# Mutating an antibody Fv against a gastropod UspA domain-containing protein

The target is a UspA domain-containing protein from Gastropoda: MAEQRNVIVAMDGSDHSNYALDWYCNNVHREGDHVVLVYVPELNDLLHSSQMEQLEEQERIKQDLEAFAEILRHHGLGGKVKSIMASKPGEGILKAAEDEHGCMIFVGNRGKGLLRRTFMGSVSDYVVHHSHIPVFVCKHPNKHIPHHD

The starting Fv, numbered sequentially along each chain: VH: DVQLQESGPSLVKPSQTLSLTCSVTGDTRRVKSVSWIRKFPGNRLEYMGFVSRDGDTYYNPSLKSRISITRDTSKNQYYLDLNSVTTEDTATYYCANNNFDYWGQGTLVTVSA VL: DIVLTQSPATLSVTPGNSVSLSCRASQSVLSYLHWYQQKSHESPRLLIKYATIPESGIPSRFSGSGSGTDFTLSINSVETEDFGMYFCQQILRRPYTFGGGTKLEIK

Here is the predicted structure of the unmutated complex.
Amino acid sequence: MAEQRNVIVAMDGSDHSNYALDWYCNNVHREGDHVVLVYVPELNDLLHSSQMEQLEEQERIKQDLEAFAEILRHHGLGGKVKSIMASKPGEGILKAAEDEHGCMIFVGNRGKGLLRRTFMGSVSDYVVHHSHIPVFVCKHPNKHIPHHD
Amino acid sequence: DVQLQESGPSLVKPSQTLSLTCSVTGDTRRVKSVSWIRKFPGNRLEYMGFVSRDGDTYYNPSLKSRISITRDTSKNQYYLDLNSVTTEDTATYYCANNNFDYWGQGTLVTVSA
Amino acid sequence: DIVLTQSPATLSVTPGNSVSLSCRASQSVLSYLHWYQQKSHESPRLLIKYATIPESGIPSRFSGSGSGTDFTLSINSVETEDFGMYFCQQILRRPYTFGGGTKLEIK
Repeated sequence: MAEQRNVIVAMDGSDHSNYALDWYCNNVHREGDHVVLVYVPELNDLLHSSQMEQLEEQERIKQDLEAFAEILRHHGLGGKVKSIMASKPGEGILKAAEDEHGCMIFVGNRGKGLLRRTFMGSVSDYVVHHSHIPVFVCKHPNKHIPHHD
Repeated sequence: DVQLQESGPSLVKPSQTLSLTCSVTGDTRRVKSVSWIRKFPGNRLEYMGFVSRDGDTYYNPSLKSRISITRDTSKNQYYLDLNSVTTEDTATYYCANNNFDYWGQGTLVTVSA
Repeated sequence: DIVLTQSPATLSVTPGNSVSLSCRASQSVLSYLHWYQQKSHESPRLLIKYATIPESGIPSRFSGSGSGTDFTLSINSVETEDFGMYFCQQILRRPYTFGGGTKLEIK
């Protein structure tokens, strides 16, 4: 089949999401894949801000999207960057996968959230449980674990 | 399984054009663009620019209109031309893959009268 | 251009001891920072990509941390083959600038 694979990669600029993209590139990638980097900005930052703060946040989101496009170029990948506004990042990722007719989803085991005490972040957990397509949860190698002193 | 190698003259006179070639061998499909980087005496590294296999280019504004980066995809070769060189262009020149995981060995180019 | 400032410029260490090398960016580069080792007469060797991800084949004594503007390369139990130059590079915005380097030398 000459049809293009549409690959979904959740991206938030963290080392965990960068690890997931790198893992896809090294282990799954095929020439001709269309890679969609999906960014779900945090909605709370917009709901509680002044008009000036909303403009600043919109500019920050734009800069993040530009950065993610540059990262596609570094990996030599064809595709695009997509942002989705959603109350939960996992829901946004699944919606993007449906919109883009994705055949697989790559997520990191953590993101920018505060779930440092769990082995799997809430975003990856939600995506795994609700996805109708294969999900790859890519585990970043262990960082230094705090001492119990 | 990807190798990059720089070649070209080691000595160039001021006001001439410095021309270098980066030859890519091995699994050449993994090289989607080639960057040129130079290291000056004193260990300062400067990113010069890139060309993609599709012909898209970027040139560091610090080099203005002096730089040209081209390629011949049938030969898997990438070319650096730097015009109107001065002694300040004396450096070791490297080519590198798009994600900077593969580098050539480097070639020292001296600009001297 | 995003300026990367590496410190210290030179770091003298006895083999077996651990060290940390600093790289500071003039503006946020998120996690888009690479670390390189360069020994005399060699090309740069990619050690750590995207701030924290070791390149394949890199010894586990090398690790990276940080995000935004402050980044650290750590080497646990330095070995004699580790002496040489270390550079950081940001890959967020063109031109993809490099730091001035840290020379790691035997004490």

All structures and outcomes here are computed from predicted complexes and their interfaces, and none is measured.

## Candidate 1

The mutation is light tyrosine 50 to glutamate. The tyrosine rests against target Asn18 and His75, hydrogen bonding to the latter. The modelled interface improves, and this becomes the working design. Glutamate keeps the bond and the Asn18 contact but no longer packs against His75, and light Ile53 leaves target His140. These contacts do not explain the gain.

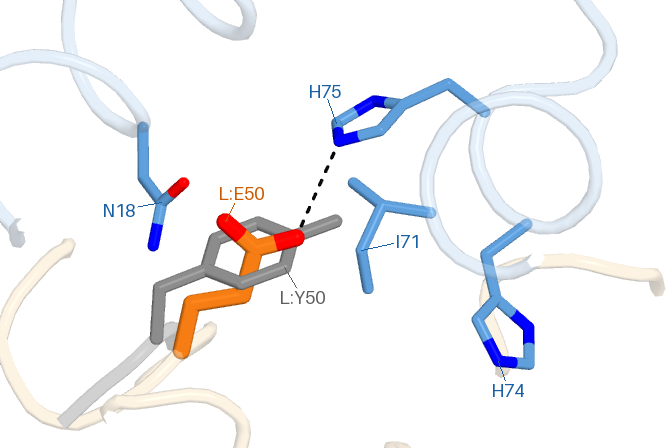
Light tyrosine 50 (gray) to glutamate (orange), with target Asn18, Ile71, His74 and His75 in blue. The close-ups each come from a single predicted structure, whose polar contacts are dashed; a bond that most other predictions lack is treated as absent in the text.

## Candidate 2

Heavy lysine 32 to arginine replaces a residue that touches target Gly76 and forms a salt bridge with Glu31. The candidate ranks worse and is dropped. Arginine keeps only the Gly76 contact, and heavy Asn99 loses its backbone hydrogen bond with target His74. Keeping the charge apparently does not preserve the salt bridge in this setting.

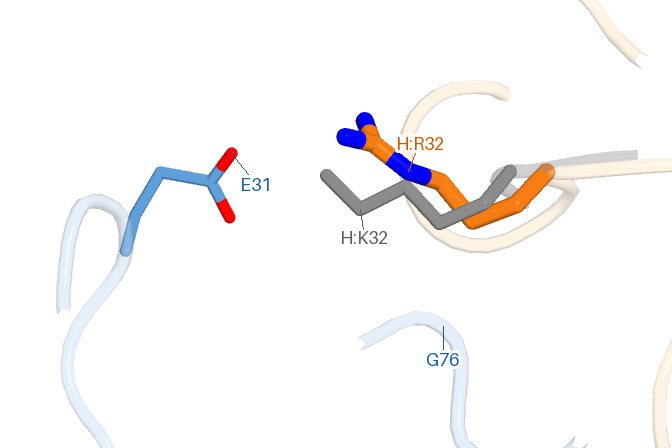
Heavy lysine 32 to arginine, with target Glu31 and Gly76.

## Candidate 3

This candidate combines heavy asparagine 98 to aspartate, light leucine 30 to isoleucine and light serine 31 to proline. The asparagine hydrogen bonds to target His74 and the serine to Gly13 and Asn18, while the leucine grazes Gly13 and Asp64. The ranking is about the same, so the working design stays. In a different pose, the aspartate has no steady partner, isoleucine meets target Gly13 and Asn18, and proline also meets Asn18. New packing may offset the lost bonds.

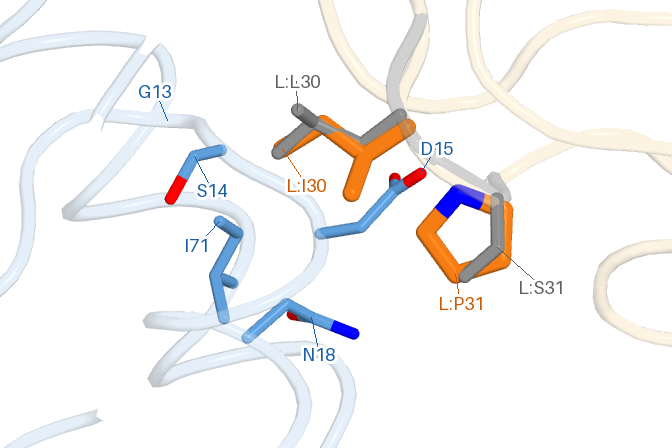
Light leucine 30 to isoleucine and serine 31 to proline near target Gly13 and Asn18, with the old binder laid onto the new pose.

## Candidate 4

Light leucine 92 to arginine alters a side chain lying against target Ala67. The mutation is predicted to stabilize the complex and is kept. Arginine holds that contact and adds a salt bridge to target Asp64. A side chain with more reach than leucine may suit this stretch of helix.

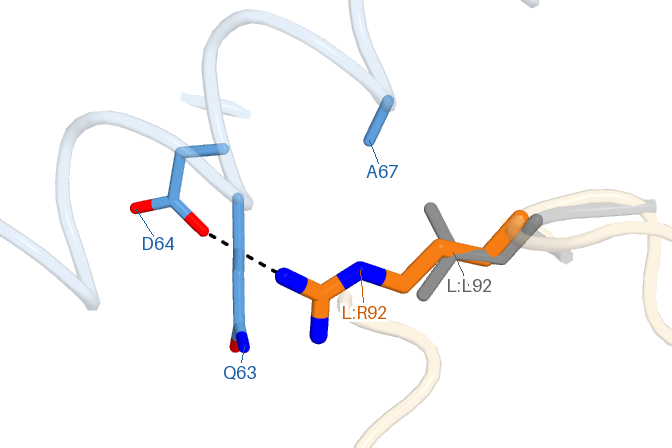
Light leucine 92 to arginine, with target Gln63, Asp64 and Ala67.

## Candidate 5

Light arginine 92 to phenylalanine replaces the new partner of target Asp64 and Ala67. It scores about level with the working design, and arginine stays. The ring covers Ala67 without a salt bridge, while heavy Phe100 gains contact with target His74 and light Ser31 forms a backbone bond with target Gly13. Charge therefore seems dispensable here.

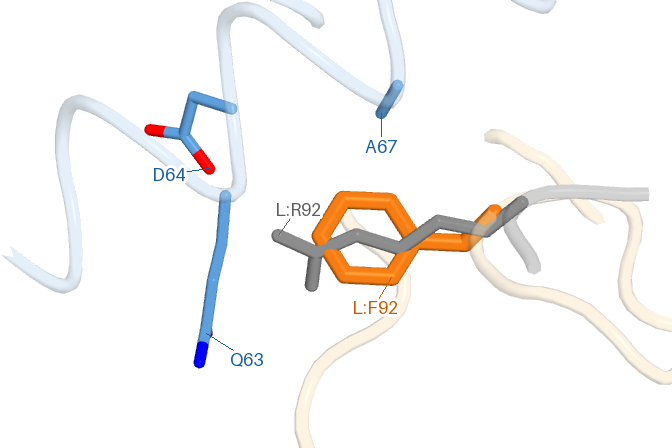
Light arginine 92 to phenylalanine, with target Gln63, Asp64 and Ala67.

## Candidate 6

Light serine 31 to alanine changes a residue hydrogen bonded to the backbone of target Gly13. The ranking hardly moves, and serine is retained. Alanine only brushes target Gly13 and Asn18, suggesting that the hydroxyl contributes little.

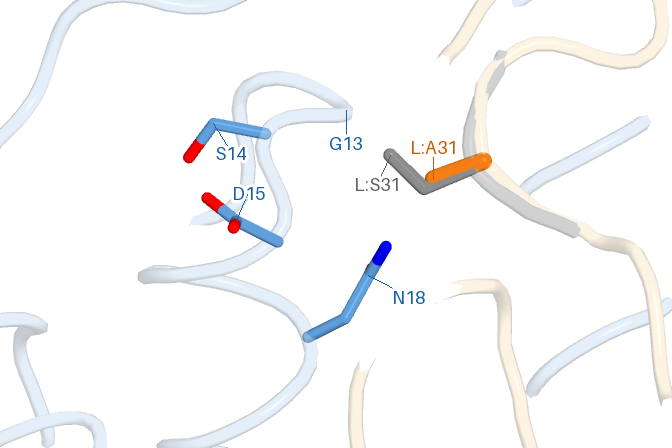
Light serine 31 to alanine, with target Gly13, Ser14, Asp15 and Asn18.

## Candidate 7

The mutations are heavy asparagine 98 to glutamine, heavy asparagine 99 to tyrosine and light arginine 94 to asparagine. Both original asparagines hydrogen bond with target His74, and the arginine forms a salt bridge with Glu70, close to the like charge of Arg73. The candidate is far less likely to bind, by the model, and is discarded. It cannot be placed reliably on the target, so no new contacts can be read and no single mutation blamed.

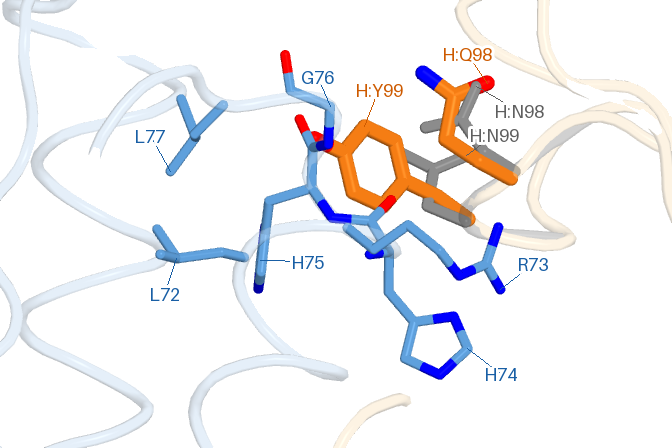
Heavy asparagine 98 to glutamine and asparagine 99 to tyrosine, laid onto the earlier pose beside target Arg73, His74 and His75.

## Candidate 8

Light serine 31 to tyrosine puts a ring where the serine bonds to the backbone of target Gly13. The modelled interface deteriorates, and serine stays. Tyrosine lies against target Ser14, Asp15 and Leu114, and heavy Phe100 gains contact with target His74. Since alanine is tolerated, bulk is a likelier cause than the missing bond.

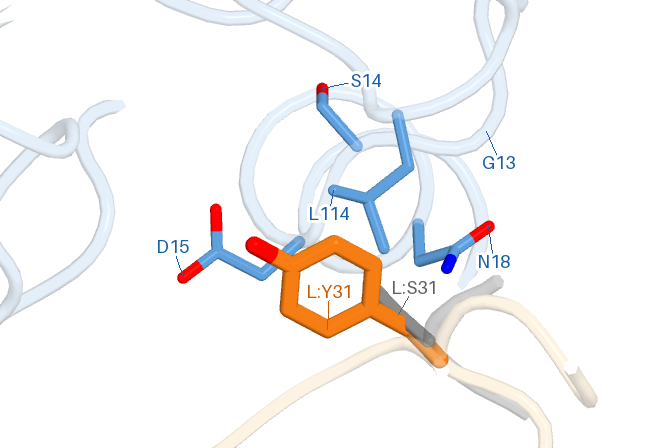
Light serine 31 to tyrosine, with target Gly13, Ser14, Asp15 and Leu114.

## Candidate 9

Heavy phenylalanine 50 to leucine joins light tyrosine 32 to glutamate and light arginine 92 to isoleucine. On the target, the phenylalanine touches Arg73, the arginine holds Asp64 and Ala67, and the tyrosine nestles among Gly13, Asn18, Phe68 and Ile71, bonding to Asn18. The combination ranks far worse and is dropped. Leucine finds no lasting contact, glutamate keeps only the Asn18 bond and Ile71, and isoleucine keeps only Ala67. Hydrogen bonds to target Arg73 and His74 also disappear. Lost aromatic packing plausibly contributes.

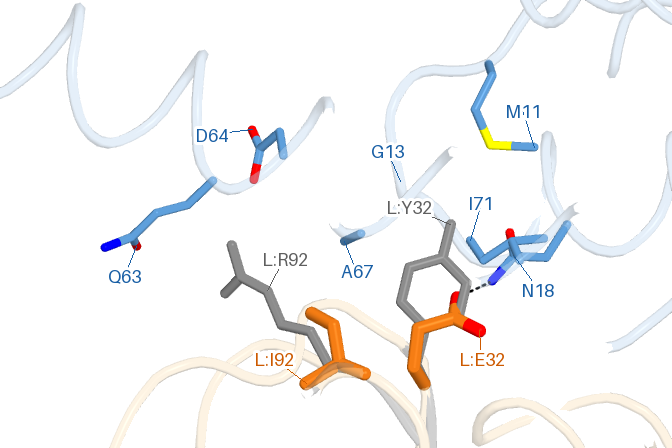
Light tyrosine 32 to glutamate and arginine 92 to isoleucine, with target Asn18, Asp64, Ala67 and Ile71.

## Candidate 10

This candidate carries heavy lysine 32 to arginine, light glutamate 50 to tyrosine and light arginine 92 to phenylalanine. In the working design, the lysine touches only target Gly76, the glutamate Asn18 and His75, and the arginine Asp64 and Ala67. The candidate scores above the working design and replaces it.

The pose shifts. Heavy Arg32 now lies against target Cys25, His29 and Leu77, forms a salt bridge with Glu31, and hydrogen bonds to His29 and the backbones of His75 and Gly76. Light Tyr50 covers target Asp15, Asn18 and Asp22, bonding to Asp22, and light Phe92 covers target Asp64 and Ala67. Heavy Arg30 gains a bond to target Asn26, while the bonds around Arg73 and His74 rearrange. Neither heavy Arg32 nor light Phe92 helps alone in earlier candidates, so the gain probably depends on the combination and its shifted pose.

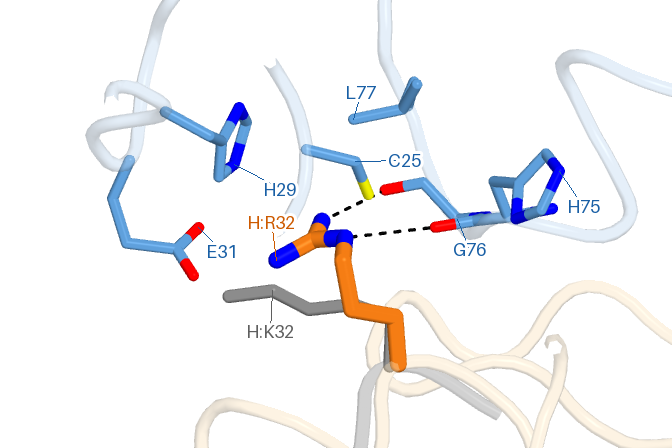
Heavy lysine 32 to arginine near target Cys25, His29, Glu31 and Gly76, with the old binder laid onto the new pose.

## Candidate 11

The mutations are heavy arginine 32 to threonine, heavy serine 52 to leucine and light isoleucine 53 to aspartate. The arginine holds the network around target Glu31, the serine skims Arg73 and Gly76, and the isoleucine rests on Asp15, Tyr19 and His140. The set is predicted to destabilize the complex and is rejected. With another shift in pose, threonine bonds to the target's His74 backbone and touches His75 and Gly76, leucine meets Arg73 and His74, and aspartate bonds to His140. These contacts may not repay the loss of arginine's reach and isoleucine's packing.

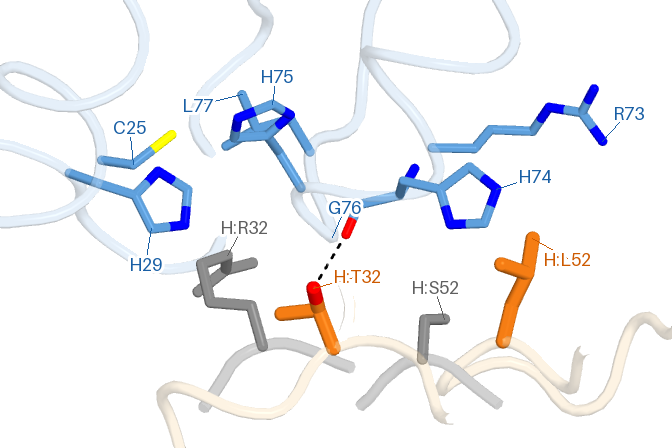
Heavy arginine 32 to threonine and serine 52 to leucine, with target His29, Arg73, His74 and Gly76.

## Candidate 12

Heavy phenylalanine 100 to methionine accompanies light isoleucine 53 to leucine and light phenylalanine 92 to isoleucine. The first original residue contacts target His74, the second Asp15, Tyr19 and His140, and the third Asp64 and Ala67. The modelled interface deteriorates sharply, and nothing is kept. Methionine scarcely reaches His74, leucine lies on target Tyr19 and Pro141, and the new isoleucine touches only Ala67. Heavy Arg30 also leaves target Asn26. Thinner packing may outweigh a new salt bridge from light Lys49 to target Asp22.

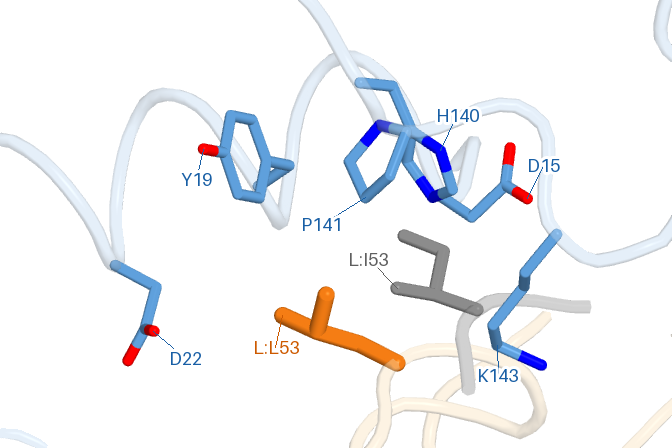
Light isoleucine 53 to leucine, with target Asp15, Tyr19, His140 and Pro141.

## Candidate 13

The light chain takes leucine 30 to tyrosine, isoleucine 53 to serine and isoleucine 91 to lysine. Light Leu30 contacts target Gly13 and Phe68, light Ile53 covers target Asp15, Tyr19 and His140, and light Ile91 grazes target Ile71. The candidate scores far below the working design and is dropped. Tyrosine bonds to target Asp64 and lysine to His74, but serine makes little contact. Heavy Arg30 loses target Asn26, and heavy Arg32 loses its salt bridge. The new bonds apparently cannot offset losses across both chains.

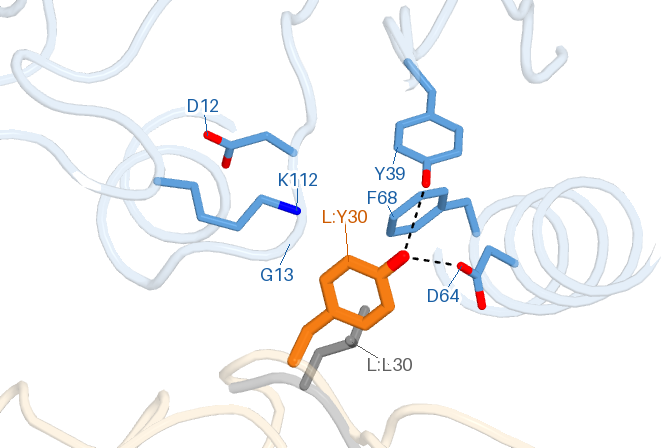
Light leucine 30 to tyrosine, with target Asp12, Gly13, Asp64 and Phe68.

## Candidate 14

The light mutations are tyrosine 32 to phenylalanine, phenylalanine 92 to lysine and arginine 93 to serine. The tyrosine sits among target Gly13, Asn18, Phe68 and Ile71, the phenylalanine covers Asp64 and Ala67, and the arginine touches Ala67 and bonds to the Gln63 backbone. The ranking is essentially unchanged, and the working design stands. The new ring keeps tyrosine's packing without its Asn18 bond, lysine adds a salt bridge to Asp64, and serine only brushes target Glu70. At light 32, the ring seems to matter more than the hydroxyl.

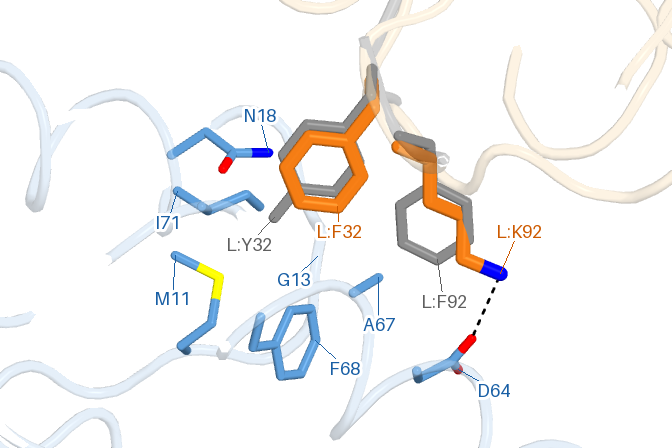
Light tyrosine 32 to phenylalanine and phenylalanine 92 to lysine, with target Asn18, Asp64, Phe68 and Ile71.

## Candidate 15

Heavy serine 33 to threonine comes with heavy asparagine 99 to glutamine and light arginine 93 to tyrosine. The serine bonds to the target's His74 backbone, the asparagine skims Asp22, Asn26 and His75, and the arginine contacts Gln63 and Ala67. The candidate is about as likely to bind, by the model, and is not adopted. Threonine keeps the bond and adds packing, glutamine bonds to Asn26, and tyrosine bonds to target Asp64. The contacts leave the lack of gain unexplained.

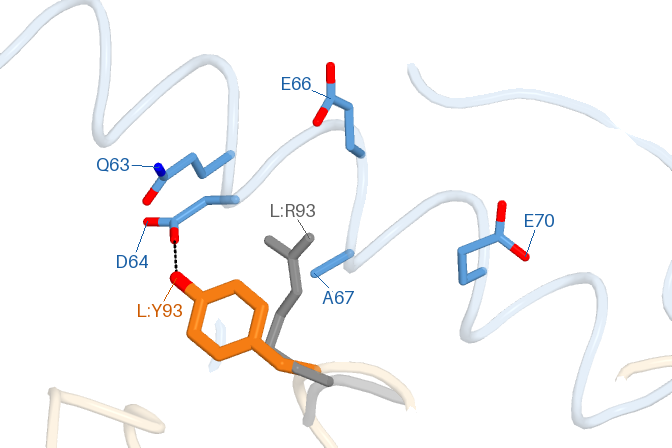
Light arginine 93 to tyrosine, with target Gln63, Asp64 and Ala67.

## Candidate 16

Heavy arginine 30 to histidine changes a residue that touches and hydrogen bonds to target Asn26. The two designs rank about equally, and arginine stays. Histidine keeps the contact without the bond, which suggests that the bond adds little.

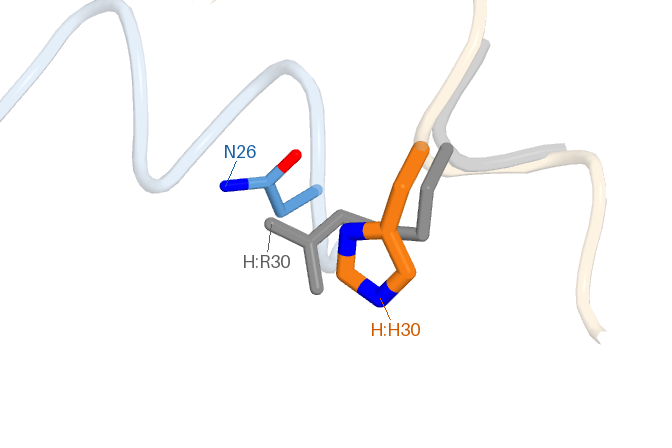
Heavy arginine 30 to histidine, with target Asn26.

## Candidate 17

The light chain takes tyrosine 50 to threonine, isoleucine 91 to leucine and phenylalanine 92 to methionine. The tyrosine covers target Asp15, Asn18 and Asp22, the isoleucine grazes Ile71, and the phenylalanine covers Asp64 and Ala67. Together the mutations are predicted to destabilize the complex greatly, and none is kept. Threonine retains only Asn18 and methionine only Ala67, while leucine has no steady partner. Heavy Arg30 again leaves target Asn26. Reduced coverage is a likely cause, though no mutation is isolated.

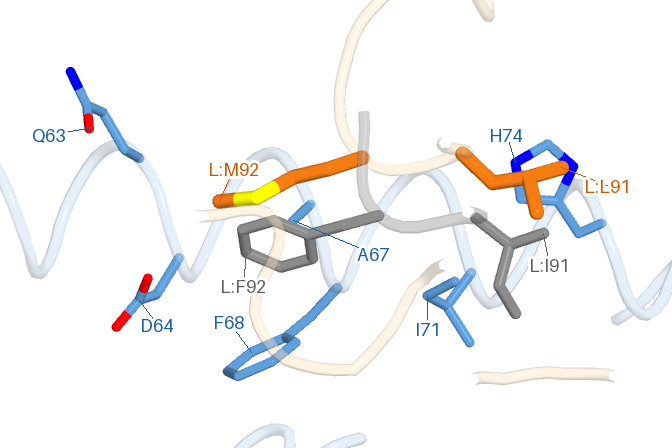
Light phenylalanine 92 to methionine and isoleucine 91 to leucine, with target Asp64, Ala67 and Ile71.

## What the predictions favor

The best design is candidate 10: VH: DVQLQESGPSLVKPSQTLSLTCSVTGDTRRVRSVSWIRKFPGNRLEYMGFVSRDGDTYYNPSLKSRISITRDTSKNQYYLDLNSVTTEDTATYYCANNNFDYWGQGTLVTVSA VL: DIVLTQSPATLSVTPGNSVSLSCRASQSVLSYLHWYQQKSHESPRLLIKYATIPESGIPSRFSGSGSGTDFTLSINSVETEDFGMYFCQQIFRRPYTFGGGTKLEIK

It ranks far better than the start, yet differs only by heavy lysine 32 to arginine and light leucine 92 to phenylalanine, since light 50 returns to tyrosine.

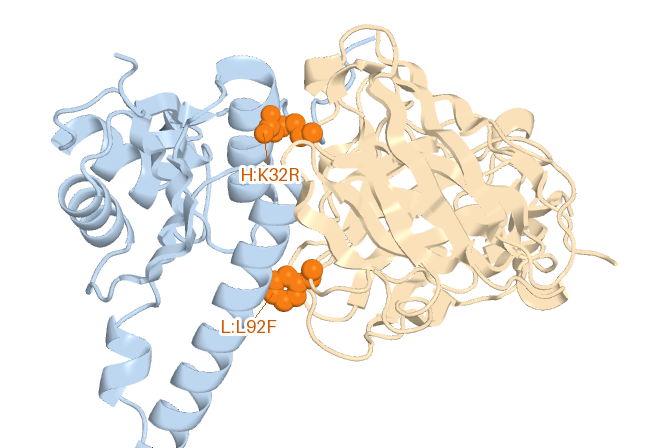
The final complex, with the target pale blue, the binder pale orange and side chains that differ from the start as orange spheres.

On the heavy chain, the predictions favor Arg32, provided the pose lets it reach target His29, Glu31 and the backbone of His75 and Gly76. Heavy Ser33 and Asn98 supply hydrogen bonds around target His74, and heavy Phe50 and Phe100 supply aromatic packing. Arginine or histidine at heavy 30 covers target Asn26.

On the light chain, they favor a ring at 32 against target Phe68 and Ile71, and phenylalanine or a long basic side chain at 92 beside target Asp64 and Ala67. The final pose also uses light Tyr50 at target Asp22, light Ile53 at target Tyr19 and light Arg94 at target Glu70, although the preference at light 50 depends on context.

The predictions disfavor tyrosine's bulk at light 31, as well as combinations that trade away several interface rings or replace light Ile53. Much of this evidence comes from grouped mutations, so it supports preserving packing across both chains more firmly than it supports any single residue.